Side-chain swaps in a minibinder for a DUF1320 protein

A phenylalanine sits toward one end of a largely helical site on the target, a DUF1320 domain-containing protein from Ignavibacteria. Facing it is a 70-residue minibinder. All structures and binding effects here are model predictions, and experiments might show otherwise.

Target: MYCSLADLQKRISVQEIIRLVSDSGSEPDFEDTSDAGRLLVEAAIISAGTEIDFACAGRYTVPLSPIPARIVDICVDISVYNLFKRRFRDIPELIVKQYDDAKKELNEIAKGNRILNVNTSEENSPGGGMAVNKTNADKTYNLEGYL

Starting binder: SDKEFRRFLKEILELAKKASKNLNSMDLYKEVTKLLSDFAINMPKMTESEFKKKQKAFKKLAKKVDKADQ

This is the structural model for those sequences.
Amino acid sequence: MYCSLADLQKRISVQEIIRLVSDSGSEPDFEDTSDAGRLLVEAAIISAGTEIDFACAGRYTVPLSPIPARIVDICVDISVYNLFKRRFRDIPELIVKQYDDAKKELNEIAKGNRILNVNTSEENSPGGGMAVNKTNADKTYNLEGYL
Amino acid sequence: SDKEFRRFLKEILELAKKASKNLNSMDLYKEVTKLLSDFAINMPKMTESEFKKKQKAFKKLAKKVDKADQ
């Protein structure tokens, strides 16, 4: 998963999320791993992750690690769209615009017009060292001694 | 029933997570997440006949994911 329920709340309120997943009017319990509303939120996020993985798979090792902030934002925008799509025929214009912009950015990533700062299948190969070493130099920090 | 729908939604989610870990099944991952999305959208108004169709589709996809994992 590239985003969380907490990340979705940066875009829409928890009350709006509740309305989008409360099919029978019952209030969800997002702490219950078997709750229908929680499962519907997870479904929206996983579906967004599929679109991200397909856009990135030709140039990057999926799932992406570490998760770039741009990918979190793209995942949020697609997930919110997925929640609205299941409930409403008429999706608010702002939600549609944010979805469209996220899809455009994924297309730019797939074409190689936008570069992600993550591990890649080509860039991280021992024989594949490229001139863009600034990112690798920024990884000279080591937060963990080997334990 | 609502319990059966919830259990099935959880089963599809678990299959999607399993398929996402196996790069040899990227097309199957797309099919599983499509089944997940279609079920999540239609769950409130789904007939018993439609539910059985989704369960059959799930079983076929689960077998394919298991074979790709071998």

Each round makes one or more swaps in the incumbent, the best binder so far, and compares the variant with it.

Round 1. True or false: M26->K weakens binding to the target. Prediction: false; binding barely shifts. On the binder's second helix, M26 rests against target D53 and F54, while lysine finds no lasting partner. The methionine's contacts seem dispensable here, but the starting design remains the incumbent.

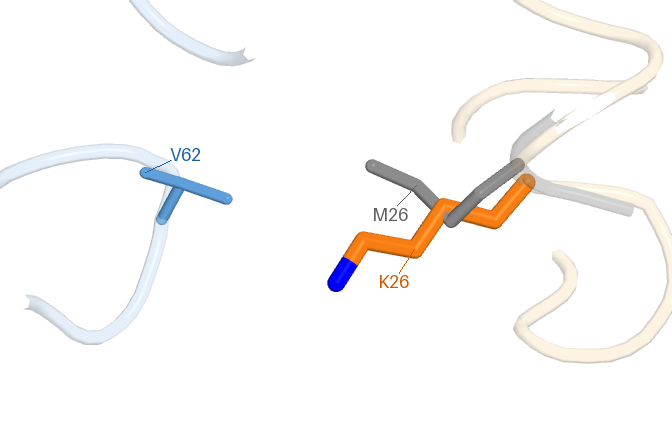
M26->K near target V62, with the old binder laid onto the new pose; in close-ups the old side chain is gray, the new one orange and target residues blue. In every panel, a dashed line is a polar contact in that particular model; only those that persist from model to model count as bonds in the text.

Round 2. Does K30->S tend to improve or spoil binding? Prediction: it seems to do neither. One helical turn along, binder K30 lies against target F54, whereas the short serine only grazes target T50. Leaving the aromatic ring apparently costs little. The incumbent stays.

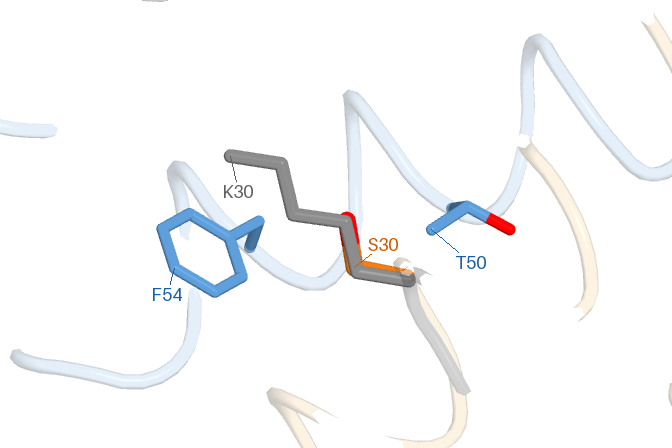
K30->S beside target T50 and F54.

Round 3. Statement: T33->I + M43->N would impair recognition of the target. True? Prediction: not true; recognition holds steady. In the second helix, isoleucine keeps T33's packing on target T50 but cannot make its hydrogen bond, and asparagine gives up M43's contact with target L40. Meanwhile binder F5 reaches target L40, binder S37 hydrogen-bonds to target S47, and binder I41 shifts from target R86 to N82. Gains may offset losses, and neither swap is kept.

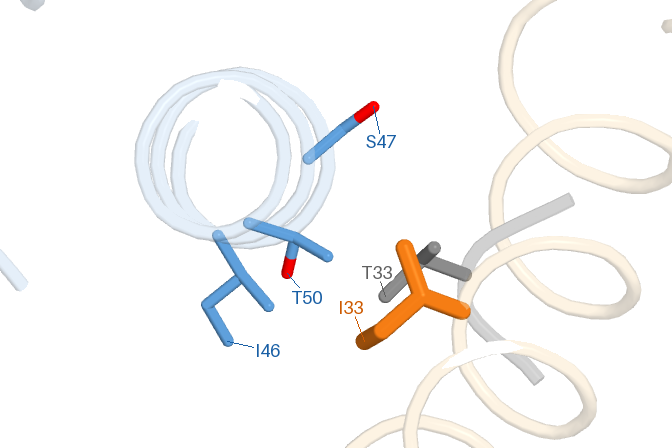
T33->I with target I46, S47 and T50.

Round 4. Does K10->L make the binder stickier to the target? Prediction: no, about equally sticky. On the first helix, binder K10 hydrogen-bonds to target S34 and leans on target L39. Leucine preserves only the nonpolar contact, suggesting that the hydrogen bond is worth little. The incumbent is unchanged.

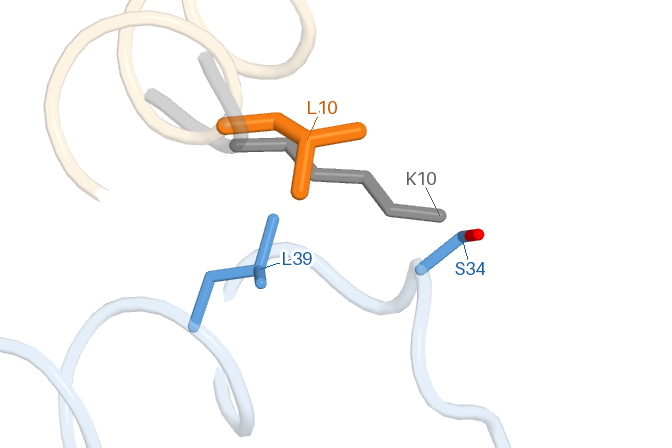
K10->L next to target S34 and L39.

Round 5. Is the L9->P variant a stronger or weaker binder than the incumbent? Prediction: weaker. Binder L9 nestles against target L39 and L40, and with proline the complex has no reliable placement. Proline shortens the side chain and lacks the backbone NH that a helix uses, so both packing and helix may suffer. Leucine stays.

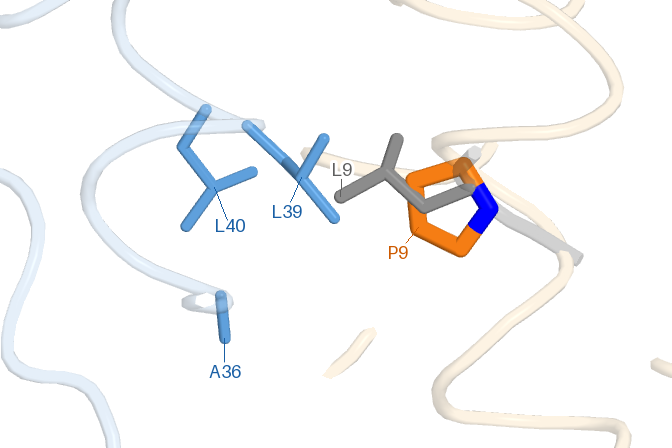
L9->P laid onto the earlier design's pose, near target A36, L39 and L40.

Round 6. Would the L36->Y variant bind better or worse than the incumbent? Prediction: far worse. Binder L36, in the second helix, covers target A43 and I46. The tyrosine variant cannot be docked with confidence, perhaps because a large ring with a polar tip does not fit this close, nonpolar patch. The swap is dropped.

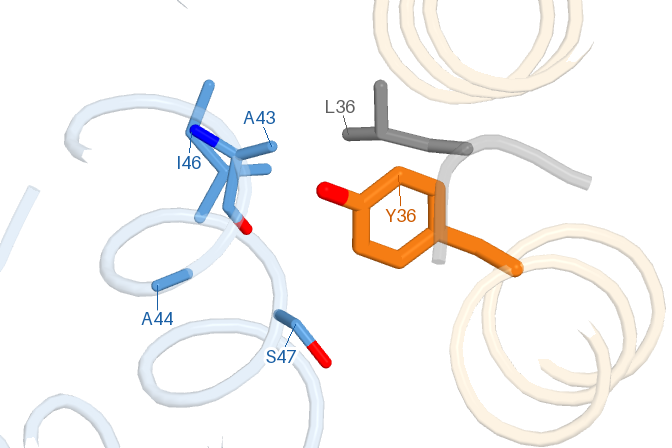
L36->Y among target A43, A44, I46 and S47.

Round 7. True or false: D27->N makes this a weaker binder. Prediction: false; there is little change. Both aspartate and asparagine merely brush target F54 from the binder's second helix, so the charge at this fringe position seems unimportant. The incumbent holds.

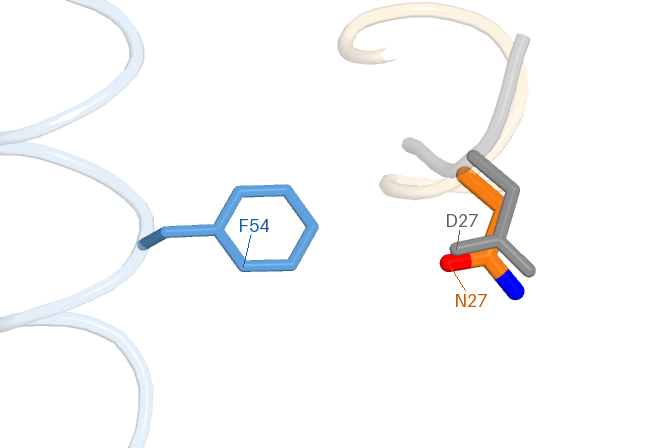
D27->N near target F54.

Round 8. Would you expect L36->N to improve or spoil binding? Prediction: it tends to spoil it. Leucine's fit against target A43 and I46 gives way to an uncertain binding mode. Asparagine is near leucine in size but polar, so together with tyrosine it suggests that this position needs both the right shape and a greasy surface. L36 is retained.

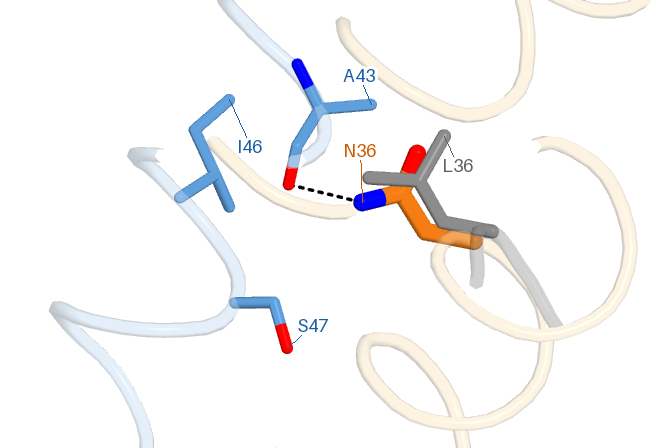
L36->N facing target A43, I46 and S47.

Round 9. Statement: L9->Y would impair recognition of the target. True? Prediction: true, and severely. Where leucine meets target L39 and L40, tyrosine leaves no trustworthy arrangement of the chains. Since proline also fares badly, the likely requirement is a helix-friendly side chain of about leucine's shape. The starting design is still the incumbent.

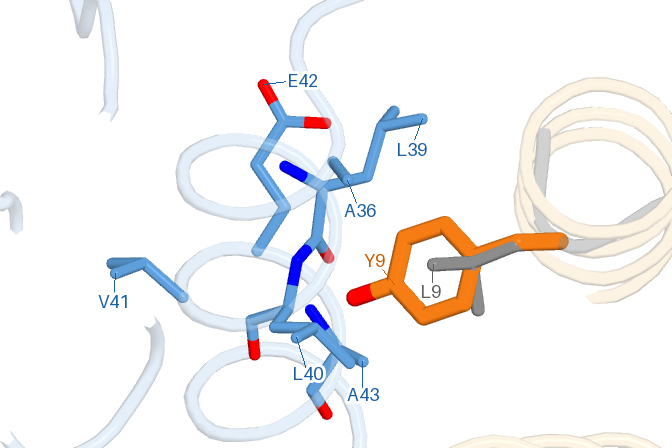
L9->Y laid onto the earlier design's pose, near target L39, L40 and A43.

Round 10. Does A40->M make the binder stickier? Prediction: yes, stickier. Binder A40, late in the second helix, offers only a backbone hydrogen bond to target R86. Methionine keeps that bond and extends across target L40, A43, A44 and N82. Its flexible, nonpolar chain probably fills space that alanine leaves empty. This variant becomes the incumbent.

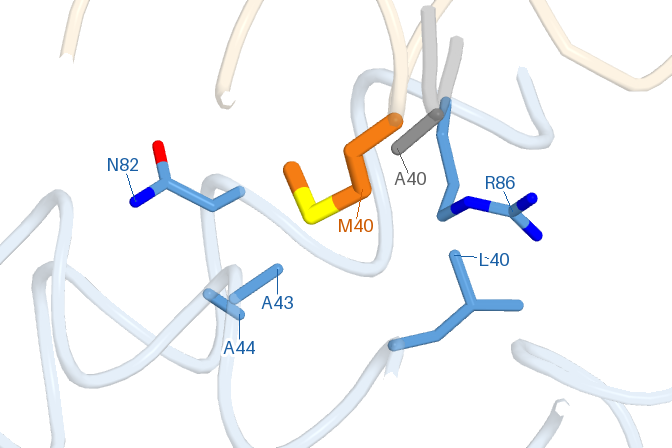
A40->M with target L40, A43, A44, N82 and R86.

Round 11. Is the S20->R variant a stronger or weaker binder than the incumbent? Prediction: much stronger. Binder S20, on the first helix, has no regular contact with the target. Arginine is long enough to form a salt bridge with target D53 and lie against target P63. The new charge pair plausibly outweighs the loss of a hydrogen bond from binder Y29 to target T50 and of binder I41's contact with target R86. R20 joins M40 in the incumbent.

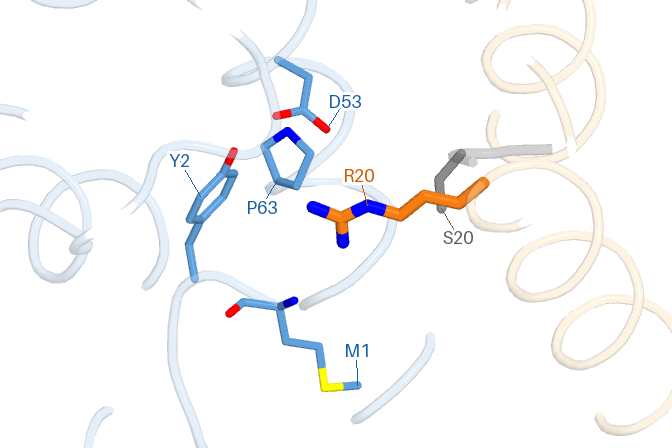
S20->R with target M1, Y2, D53 and P63.

Round 12. Would K21->E + N24->K bind better or worse than the incumbent? Prediction: neither; about the same. Binder positions 21, in the first helix, and 24, in the following loop, do not engage the target before or after. Binder K45 comes close to the like-charged target R89, with no evident net penalty. Neither swap is adopted.

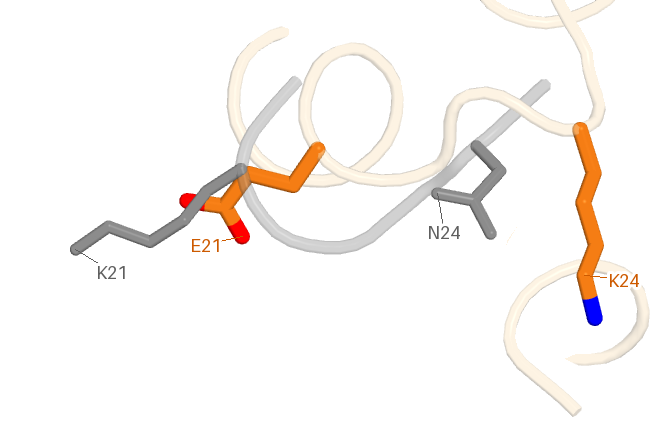
K21->E + N24->K, with no target residue close enough to draw.

Round 13. True or false: K17->T + T33->G weakens binding. Prediction: false; binding strengthens. The first-helix swap removes K17's salt bridge with target E42. The second-helix swap exchanges T33's hydrogen bond and packing on target T50 for a faint touch on S47 and T50. Elsewhere, binder R6 gains target L39, binder M26 gains target A57, and binder L13 trades target E42 for I46. Smaller side chains may let the helices settle closer, though neither swap can be credited alone. Both are carried forward.

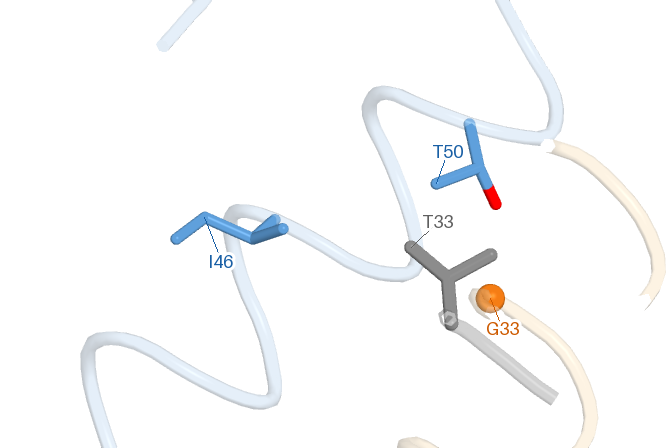
T33->G beside target I46 and T50.

Round 14. Does Y29->T tend to improve or spoil binding? Prediction: it tends to improve it. In the second helix, binder Y29 lies on target T50 and D53, while threonine touches only T50. Binder R20 now moves off target P63 and onto G49 and T50, and binder L13 regains target E42. Removing the ring may give the arginine a better approach to the target helix. The incumbent takes on T29.

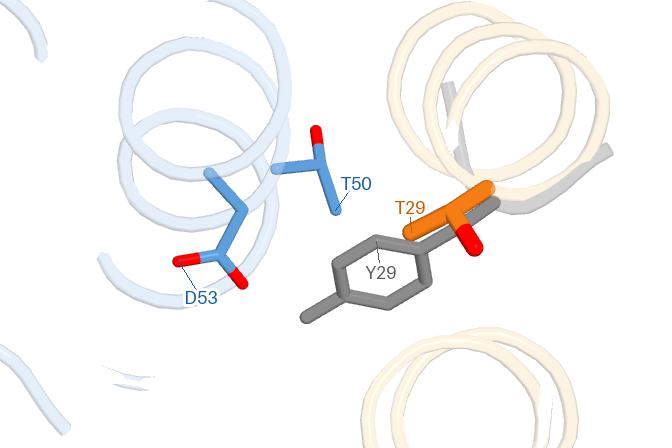
Y29->T next to target T50 and D53.

Round 15. Statement: L13->I + I41->D would impair recognition of the target. True? Prediction: true, greatly. On the first helix, L13 spans target L39, E42, A43 and I46, but isoleucine reaches only L39 and A43. On the second, I41 sits against target N82, K85 and R86, while aspartate keeps only K85, forming a salt bridge with it. Binder P44 also leaves target R86. The charge pair apparently cannot repay the lost packing, although either swap could be responsible. Both are discarded.

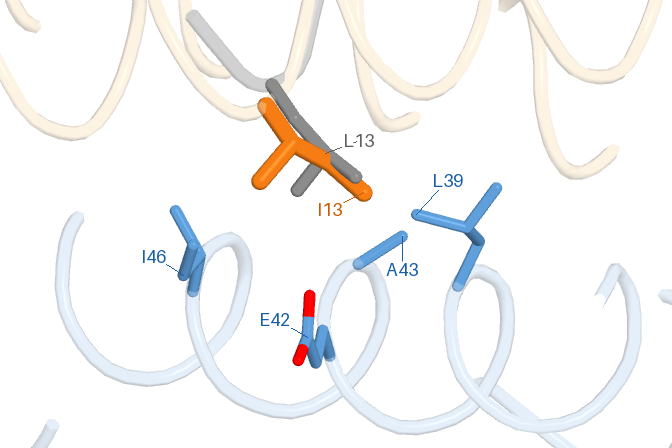
L13->I with target L39, E42, A43 and I46.

Round 16. Does L36->P make the binder stickier? Prediction: no, far less sticky. Binder L36 by now contacts target A43, I46 and S47, and with proline no dependable complex emerges. Like tyrosine and asparagine, proline lacks leucine's nonpolar shape, and it may also kink the second helix. The incumbent stands.

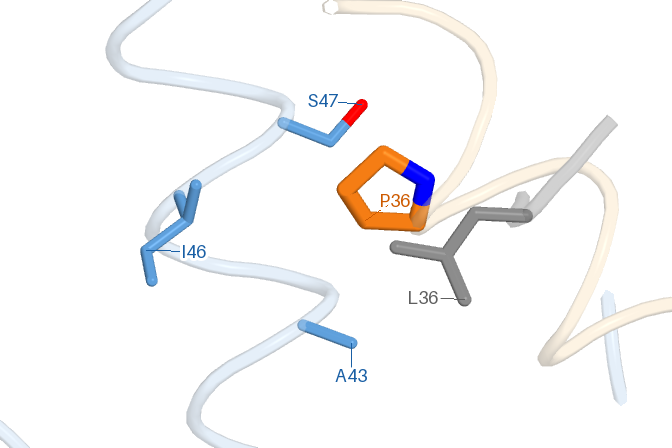
L36->P opposite target A43, I46 and S47.

Round 17. Is the M40->F variant a stronger or weaker binder than the incumbent? Prediction: much weaker. Phenylalanine retains methionine's contacts with target L40, A43, A44, N82 and R86 and adds L83, while binder I41 loses target N82. The contacts alone do not explain so large a drop; a rigid ring may crowd a space that a flexible chain fills comfortably. Methionine stays.

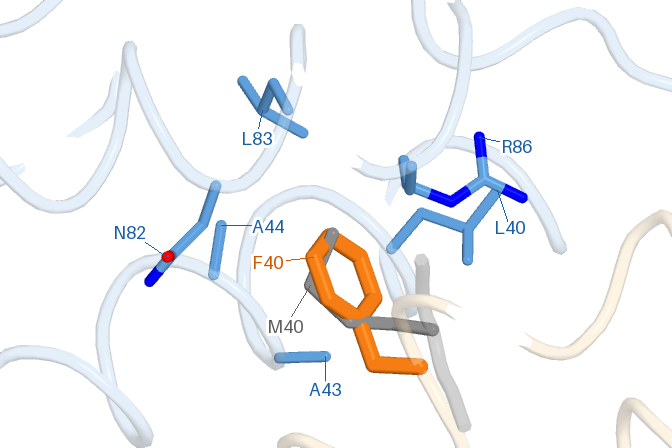
M40->F among target L40, A43, A44, N82, L83 and R86.

Round 18. Would the L9->F variant bind better or worse than the incumbent? Prediction: far worse. The ring keeps leucine's partners, target L39 and L40, and adds A43. Yet binder T29, I41 and P44 lose target T50, N82 and R86, respectively. The extra bulk may lever the second helix away, which would also fit the tyrosine result. L9 remains.

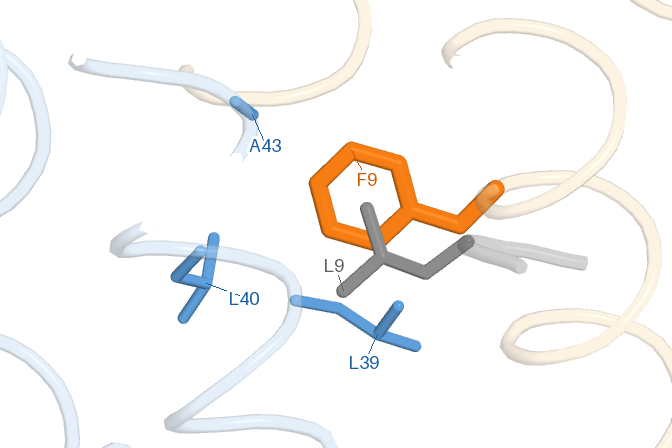
L9->F against target L39, L40 and A43.

Round 19. True or false: K30->V + M40->L makes this a weaker binder. Prediction: true. Valine keeps K30's contact with target F54 and adds target Y146, while binder K34 also touches Y146 and hydrogen-bonds to the backbone of target G145. Leucine keeps M40's backbone bond to target R86 and its packing on L40, A43 and A44, but its side chain falls short of N82 and R86. Binder M26, T29 and I41 lose target A57, T50 and N82, respectively. Since position 30 tolerated serine earlier, leucine's shorter reach is the likelier cause, but the pair is not separated. Neither swap is kept.

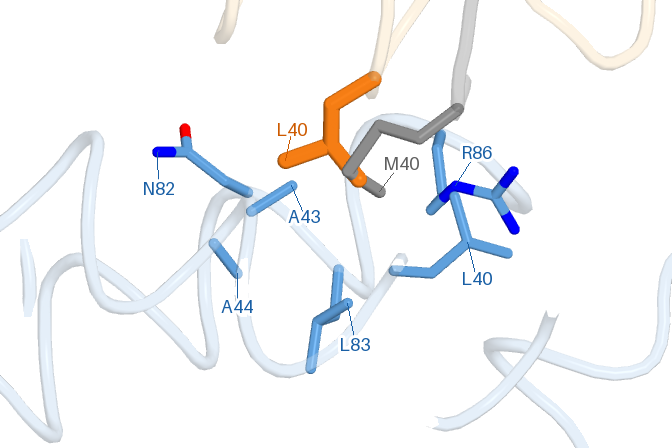
M40->L with target L40, A43, A44, N82, L83 and R86.

The best design overall comes from round 14 and carries K17->T + S20->R + Y29->T + T33->G + A40->M. It is predicted to bind far better than the starting design, with a confidently modelled interface.

Final binder: SDKEFRRFLKEILELATKARKNLNSMDLTKEVGKLLSDFMINMPKMTESEFKKKQKAFKKLAKKVDKADQ

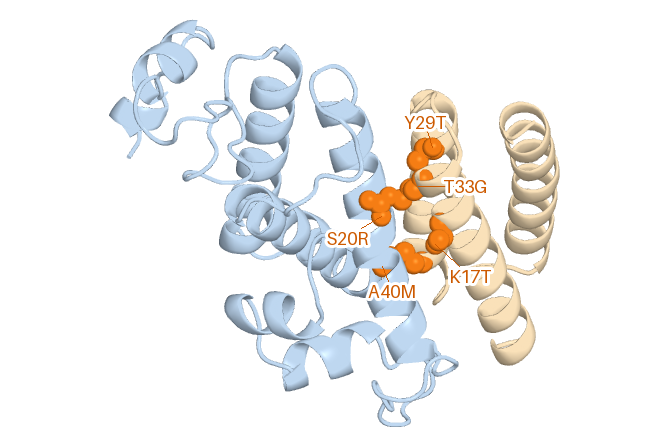
The whole final complex, with the target pale blue, the binder pale orange and the side chains that differ from the start as orange spheres.

For this target, the predictions favor nonpolar packing along the stretch from target L39 to I46, with binder L9 against L39 and L40 and binder L36 over A43 and I46. They favor a long, flexible methionine at binder position 40, reaching toward target N82 and R86, and an arginine at 20, paired with target D53. A compact threonine suits binder position 29. T17 with G33 is supported only as a pair, as is keeping L13 and I41. Binder positions 10, 21, 24, 26, 27 and 30 tolerate at least some change. The swaps to avoid are aromatic rings at binder positions 9, 36 and 40, proline at 9 and 36, and a polar side chain at 36.